# Recognizing a proline-rich surface on an L,D-transpeptidase domain

Prolines offer a binder small nonpolar faces and no backbone NH, while nearby charged groups need polar partners or access to water. This site, on an L,D-TPase catalytic domain-containing protein from Alphaproteobacteria, posed both problems to an 80-residue minibinder. All structures were computed models, and all binding outcomes were predictions drawn from them rather than measurements.

Target sequence: MPTRFRVTPDRKIIGQGLTFQCAIGKGGMVDAAKKTEGDGASPIGLWKIKRVFWRADKFDRPKTVLPATPLHPDDGWCDEPGDPLYNCAVKRPYPASHEVMWREDDLYDIVVQLDHNTDPVVPGKGSAIFMHIAKPDYSPTEGCIALAFDDLQLLLAHCDKDTGIEILRAS

Starting binder: DFDAVLEEAEGLPDKEAHQLLVYAFRDMYREAGGRISADELFERMVAQIKARGSETLSRLADIMIDTYPANPEAFVQFPQ

Predicted structure:
Amino acid sequence: MPTRFRVTPDRKIIGQGLTFQCAIGKGGMVDAAKKTEGDGASPIGLWKIKRVFWRADKFDRPKTVLPATPLHPDDGWCDEPGDPLYNCAVKRPYPASHEVMWREDDLYDIVVQLDHNTDPVVPGKGSAIFMHIAKPDYSPTEGCIALAFDDLQLLLAHCDKDTGIEILRAS
Amino acid sequence: DFDAVLEEAEGLPDKEAHQLLVYAFRDMYREAGGRISADELFERMVAQIKARGSETLSRLADIMIDTYPANPEAFVQFPQ
Repeated sequence: MPTRFRVTPDRKIIGQGLTFQCAIGKGGMVDAAKKTEGDGASPIGLWKIKRVFWRADKFDRPKTVLPATPLHPDDGWCDEPGDPLYNCAVKRPYPASHEVMWREDDLYDIVVQLDHNTDPVVPGKGSAIFMHIAKPDYSPTEGCIALAFDDLQLLLAHCDKDTGIEILRAS
Repeated sequence: DFDAVLEEAEGLPDKEAHQLLVYAFRDMYREAGGRISADELFERMVAQIKARGSETLSRLADIMIDTYPANPEAFVQFPQ
């Protein structure tokens, strides 16, 4: 059986005998089919982990069997629905709208790419749904799932290539 | 045919010009049907763009050169 970590509406993530507090999207949980770019919602569904990015200038590679790639200062993530590289890693400067992945805060010190809206990418159905580091107060995200730094590292140590992140429906 | 794409791109703002060039790359790759690798086609396309001598097109090629290695599969995605 593939392992799962389940994100609950009461902002926990549970799996492998572990329970962590997390933050979810300010728009709550929405069906992936109804999710749109900019709605601030976390997409209900079972998502595979594609790869991990980390700030290799700050700390060692996360202890995980998942593919991992260092972040670079010019890394971006395209979030413009009409762009051919929508929901893809890009390099800055980039002429379409994009996130800056090399942040001044610590929120993207670890970034876990989920397979939400990939293969194929559907324009406007959402982009940049990651797991990343939570603020100390666990304030809501724009749709990502956020965990404390130590919790995210421990979660990744229990993941393998078949691990799914299941975002549950709010009841 | 590609010369016409480059002429059109020169008349567009950077965003739309870049989008046109990436879509043209995808079309050329699809039409090649596996006869050329994505890396080789990309190198040929960039060389053609730069050979044009246009400052605008050269800037667009540099954007593509920077992005392609980070995510080459994105350049060859085919809609379902």

The binder's helix 2 lay against the target's loop residues E80, D83, P84, Y94 and P95, while helices 4 and 5 reached the strand from C88 to K91. Each step made swaps in the reference, the best binder so far, and was compared with it.

## Step 1: H18E/Q77I

The thing to know about H18E/Q77I was that it greatly weakened the predicted interaction. H18, in helix 2, had rested on the target's Y94 and P95, while Q77, in a binder loop, had only grazed C88 and V121. The variant could not be placed reliably. Trading a ring for a carboxylate beside nonpolar surfaces was a plausible cause, though neither swap was tested alone.

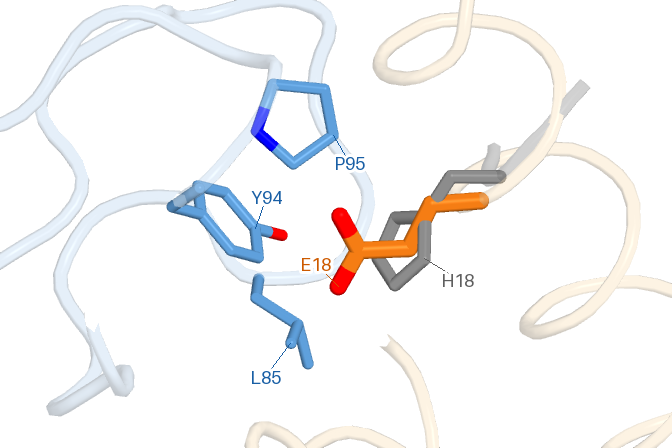
H18E near the target's L85, Y94 and P95, with the variant laid onto the earlier pose (old side chain gray, new orange, target blue). These views use one predicted model apiece and draw its polar contacts as dashes; some don't hold up in repeat predictions, and the text doesn't count them.

## Step 2: Y23M/A74D

Summed up in a word, the prediction for Y23M/A74D was worse, and by a wide margin. Methionine in helix 2 kept little of Y23's contact with the target's P84. In helix 5, aspartate still touched the target's C88 but brought charge to a nonpolar spot. Either could have outweighed the new hydrogen bonds from the binder's N71.

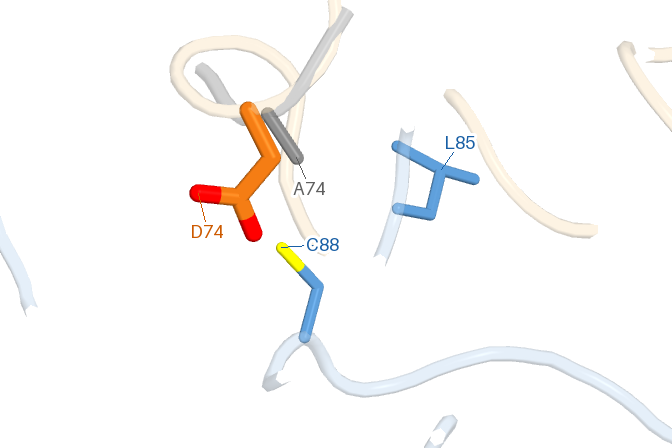
A74D beside the target's L85 and C88.

## Step 3: D14N/A74M

The short version for D14N/A74M: likely worse binding. Position 14, in helix 2, skimmed the target's P95 with either side chain. M74 reached beyond C88 to the target's L85 and V121, but the binder's T67 lost its hydrogen bond to the K91 backbone, and its Q80 left P120. The extra bulk may have shifted neighboring contacts.

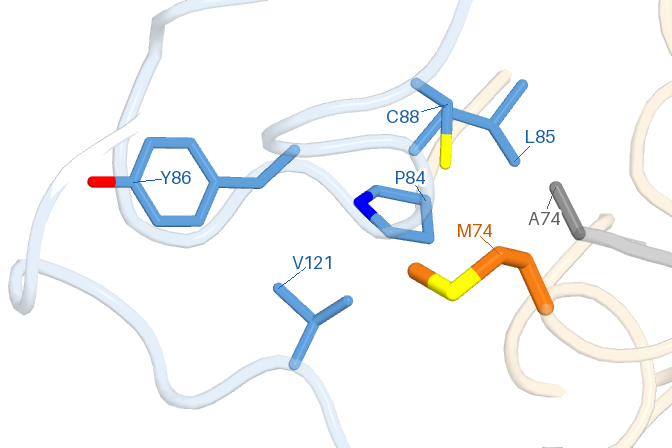
A74M among the target's P84, L85, Y86, C88 and V121.

## Step 4: V22I/A70Y

The V22I/A70Y form was predicted to grip the target more tightly. Isoleucine's extra carbon extended position 22, in helix 2, from the target's P84 to L85. In helix 4, tyrosine lay against the target's A89 and K91, where alanine had scarcely reached the surface. The binder's Y23 and N71 also gained hydrogen bonds to the backbone of G82 and A89, respectively. Fuller packing probably helped, and this variant became the reference.

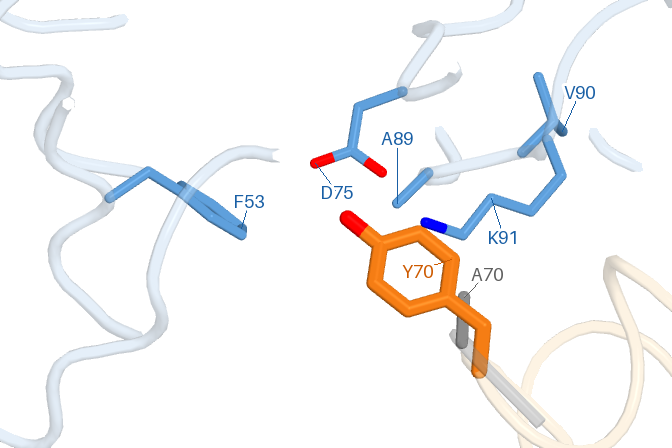
A70Y with the target's F53, D75, A89, V90 and K91.

## Step 5: Y70D/Q77F

With Y70D/Q77F adopted, the target was expected to be held far more weakly. Aspartate gave up the ring's packing on the target's A89 and K91 and sat near its D75, suggesting repulsion between like charges. Position 77 also moved from the target's V121 to P120, with an effect that could not be separated.

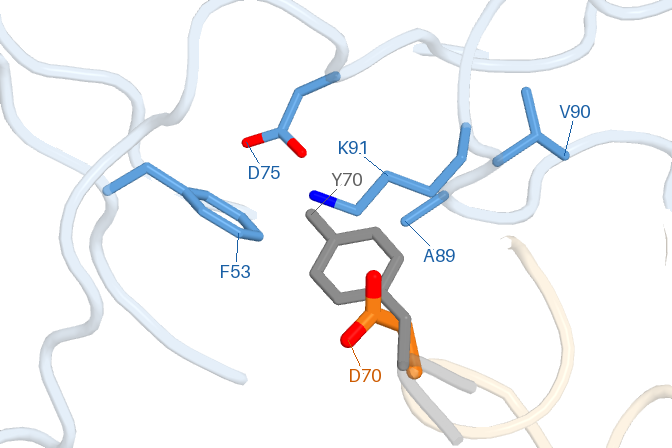
Y70D with the target's F53, D75, A89, V90 and K91.

## Step 6: H18F/I22V

For the H18F/I22V variant, the computed verdict was an impaired binder. F18 kept the target's Y94 and P95 and added L85, which the shorter V22 no longer reached. Shifting that contact did not pay, perhaps because histidine's smaller, polar ring fitted better.

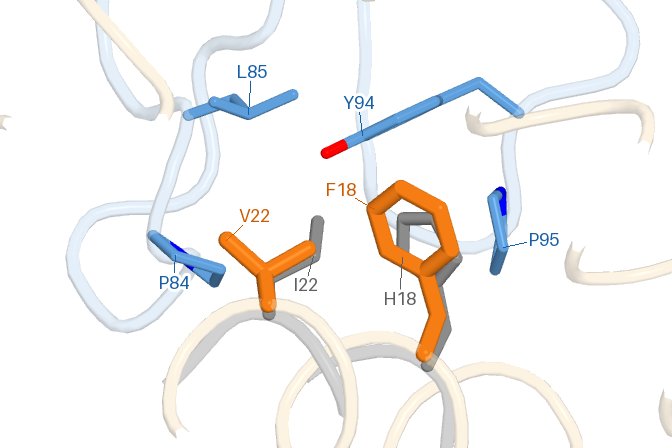
H18F/I22V against the target's P84, L85, Y94 and P95.

## Step 7: I22V/Y70F

I22V/Y70F left the modeled interaction about as strong as before. V22 again lost the target's L85, while F70 covered A89, V90 and K91. Unless the swaps offset each other, the ring at 70 mattered more than its hydroxyl, and H18F was the likelier liability in step 6. The reference kept I22 and Y70.

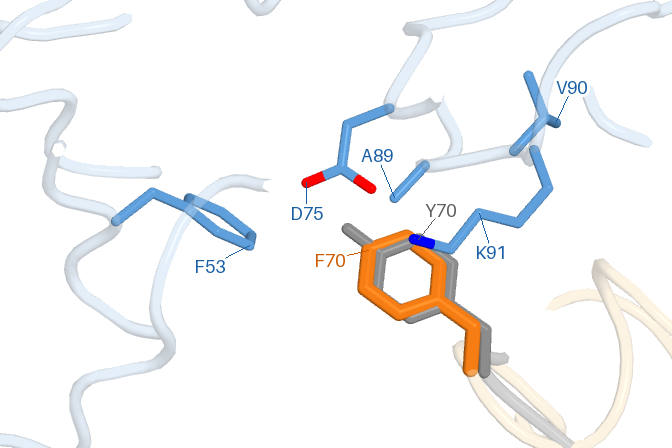
Y70F with the target's F53, D75, A89, V90 and K91.

## Step 8: I22L/Y23R

In a word, I22L/Y23R was neutral in the prediction. Leucine covered the target's P84 and L85 as isoleucine had. Arginine, with a long aliphatic stem and a hydrogen-donating tip, reproduced tyrosine's packing on P84 and its bond to the G82 backbone. The reference was unchanged.

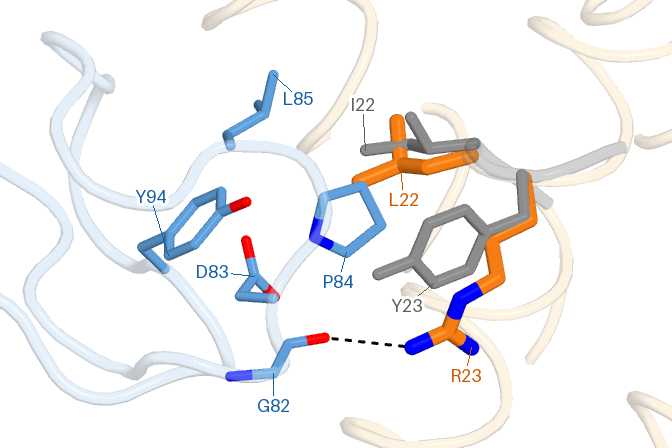
I22L/Y23R near the target's G82, D83, P84, L85 and Y94.

## Step 9: K15Y/Q19R

The short version for K15Y/Q19R: likely much worse binding. In helix 2, K15 had formed a salt bridge with the target's E80 and lain along P95 and A96, whereas tyrosine merely brushed P95. R19 replaced glutamine's hydrogen bond to the target's D83 with one to the G82 backbone, which the binder's Y23 lost. Dismantling this polar network probably accounted for the decline.

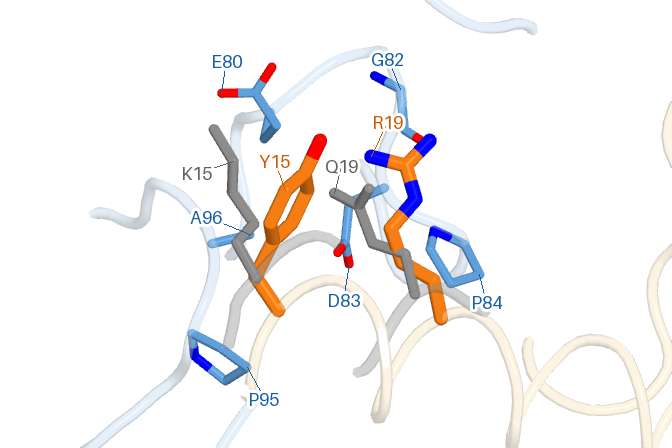
K15Y/Q19R with the target's E80, G82, D83, P84, P95 and A96.

## Step 10: I22M/Q77R

The I22M/Q77R form was predicted to grip far less tightly. I22 had covered the target's P84 and L85, and Q77 had rested on V121. A more flexible chain at the first spot or a charge at the second might have been unsuitable, but no dependable model of the complex emerged to show which.

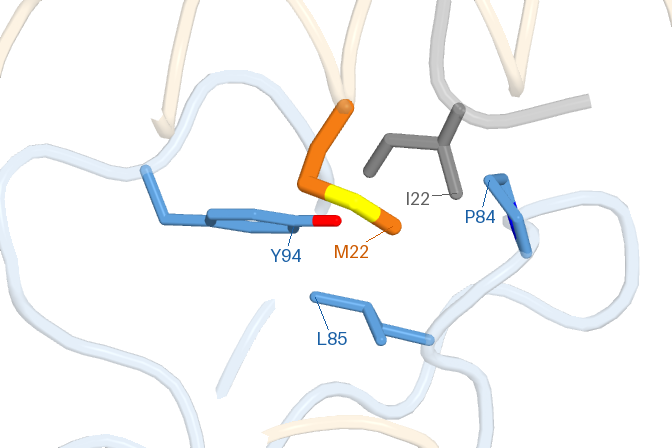
I22M near the target's P84, L85 and Y94.

## Step 11: F75V/Q77L

With F75V/Q77L in place, the modeled hold on the target was much weaker. Valine in helix 5 hardly reached the target's L85, which F75 had covered, and L77 made no lasting contact in place of glutamine's with V121. The binder's I22 also lost L85, and its Q19 lost the bond to D83, suggesting a disturbance that spread across the interface.

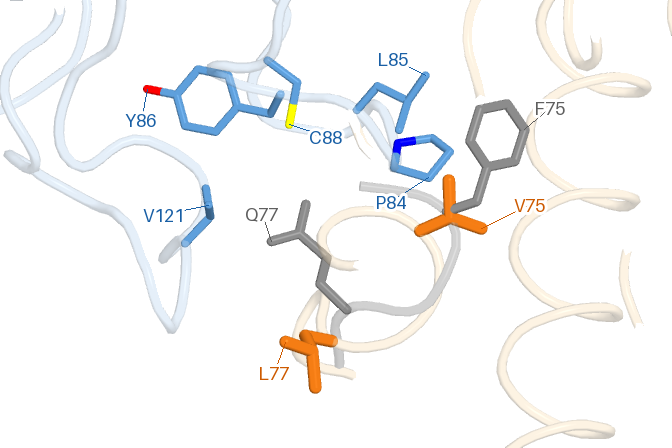
F75V/Q77L near the target's P84, L85, Y86, C88 and V121.

## Step 12: R26Q/D66N

For R26Q/D66N, the computed verdict was an improved binder. Glutamine in helix 2 gave up R26's hydrogen bond to the target's P84 backbone and most of its packing there. In helix 4, N66 lay against the target's K91 as aspartate had. These contacts did not explain the gain. Both swaps, each removing a charge, entered the reference.

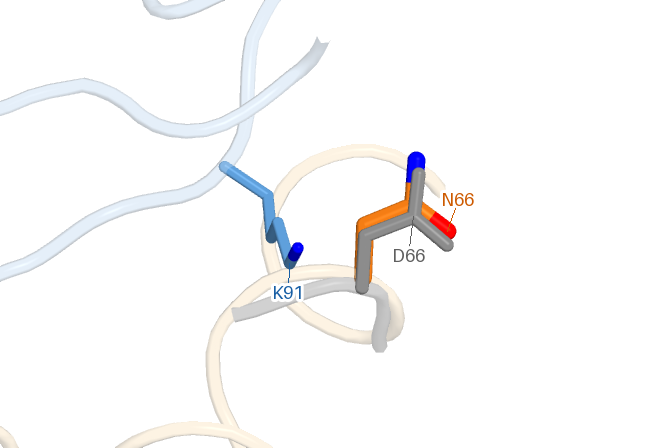
D66N beside the target's K91.

## Step 13: H18Q/I22P

The thing to know about H18Q/I22P was that it sharply weakened the predicted interaction. No trustworthy pose remained. Glutamine removed the ring that had met the target's Y94 and P95, while proline, replacing the contact with P84 and L85, could have distorted helix 2 because it lacks a backbone NH.

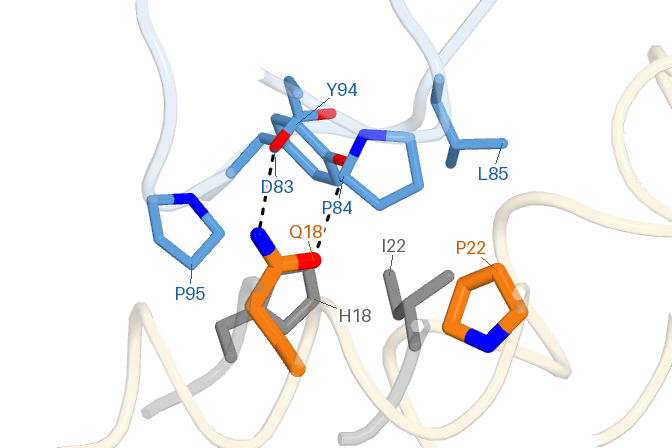
H18Q/I22P near the target's D83, P84, L85, Y94 and P95.

## Step 14: I22Y/Y23N

The one-word prediction for I22Y/Y23N was worse, and greatly so. Y22 kept the target's P84 but lost L85, and the short N23 held neither P84 nor G82. The binder's H18 and Q19 also lost P95 and D83, respectively, as though helix 2 no longer seated properly.

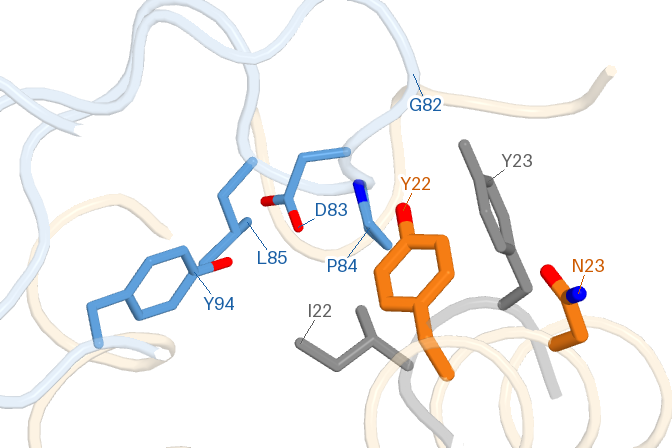
I22Y/Y23N near the target's G82, D83, P84, L85 and Y94.

## Step 15: Y23L/Q26Y

The short version for Y23L/Q26Y: likely far worse binding. Leucine still touched the target's P84 but had no side-chain donor for the G82 backbone. Y26 found no stable partner where glutamine had grazed P84. The missing hydrogen bond may have contributed, although the starting binder had also lacked it.

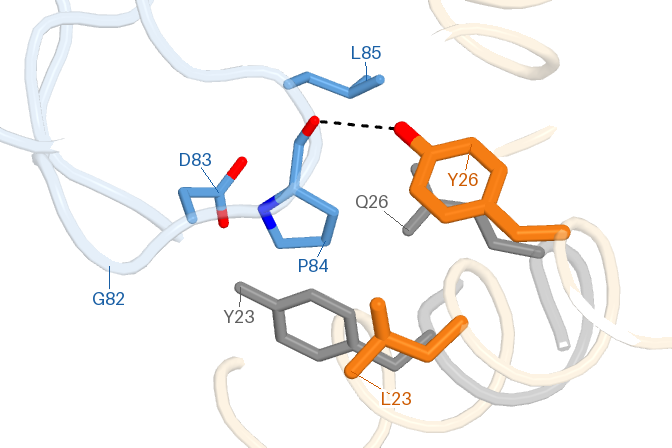
Y23L/Q26Y near the target's G82, D83, P84 and L85.

## Step 16: I22W/Y70F

The I22W/Y70F form was expected to grip far less tightly, and its position on the target was uncertain. Phenylalanine at 70, over the target's A89 to K91, had been tolerated in step 7. Suspicion therefore fell on tryptophan, probably too bulky for isoleucine's place against P84 and L85.

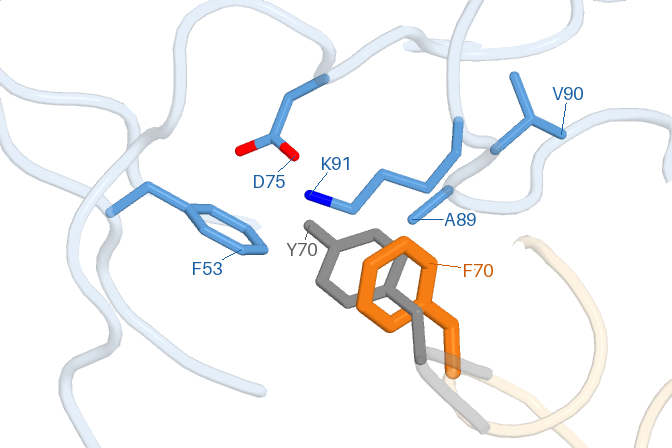
Y70F with the target's F53, D75, A89, V90 and K91.

## Step 17: D14E/Y23R

With D14E/Y23R adopted, the target was predicted to be held more tightly. Neither acid at 14 made a persistent contact, and R23 preserved tyrosine's interactions with the target's G82 and P84. Glutamate's greater helix propensity or arginine's attraction to the acidic loop might have helped, but the contacts did not show why, and Y23R had brought no gain alongside I22L. This variant became the reference.

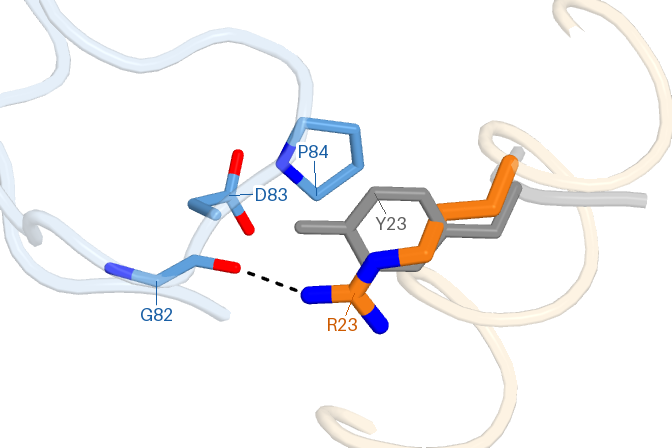
Y23R with the target's G82, D83 and P84.

## What the target asked of a binder

The best design carried D14E/V22I/Y23R/R26Q/D66N/A70Y. Its interface was modeled with confidence, and its predicted binding was far better than that of the starting binder.

Final binder: DFDAVLEEAEGLPEKEAHQLLIRAFQDMYREAGGRISADELFERMVAQIKARGSETLSRLADIMINTYPYNPEAFVQFPQ

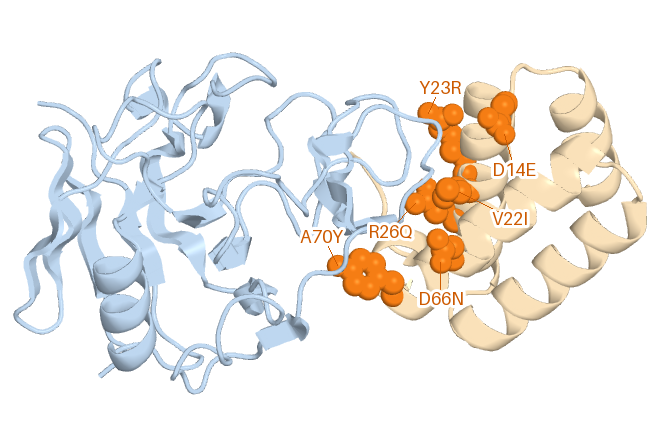
The final complex, with the target pale blue, the binder pale orange and side chains that differ from the start as orange spheres.

Since swaps came in pairs, individual preferences remained inferences. Along helix 2, the predictions favored lysine at 15 for the target's E80, histidine at 18 for Y94 and P95, and glutamine at 19 for D83. Position 22 suited a branched aliphatic side chain against P84, ideally reaching L85. Position 23 suited arginine or tyrosine, able to cover P84 while donating a hydrogen bond to the G82 backbone.

Elsewhere, the predictions favored an aromatic ring at 70 over the target's A89 to K91, flanked by T67 and N71 bonding to that strand's backbone. They also favored keeping a small alanine at 74 against C88, phenylalanine at 75 against L85 and glutamine at 77 against V121, along with the uncharged pair Q26 and N66. They argued against acids at 18, 70 or 74, proline, methionine or large aromatics at 22, and side chains at 23 that could not both pack and hydrogen-bond.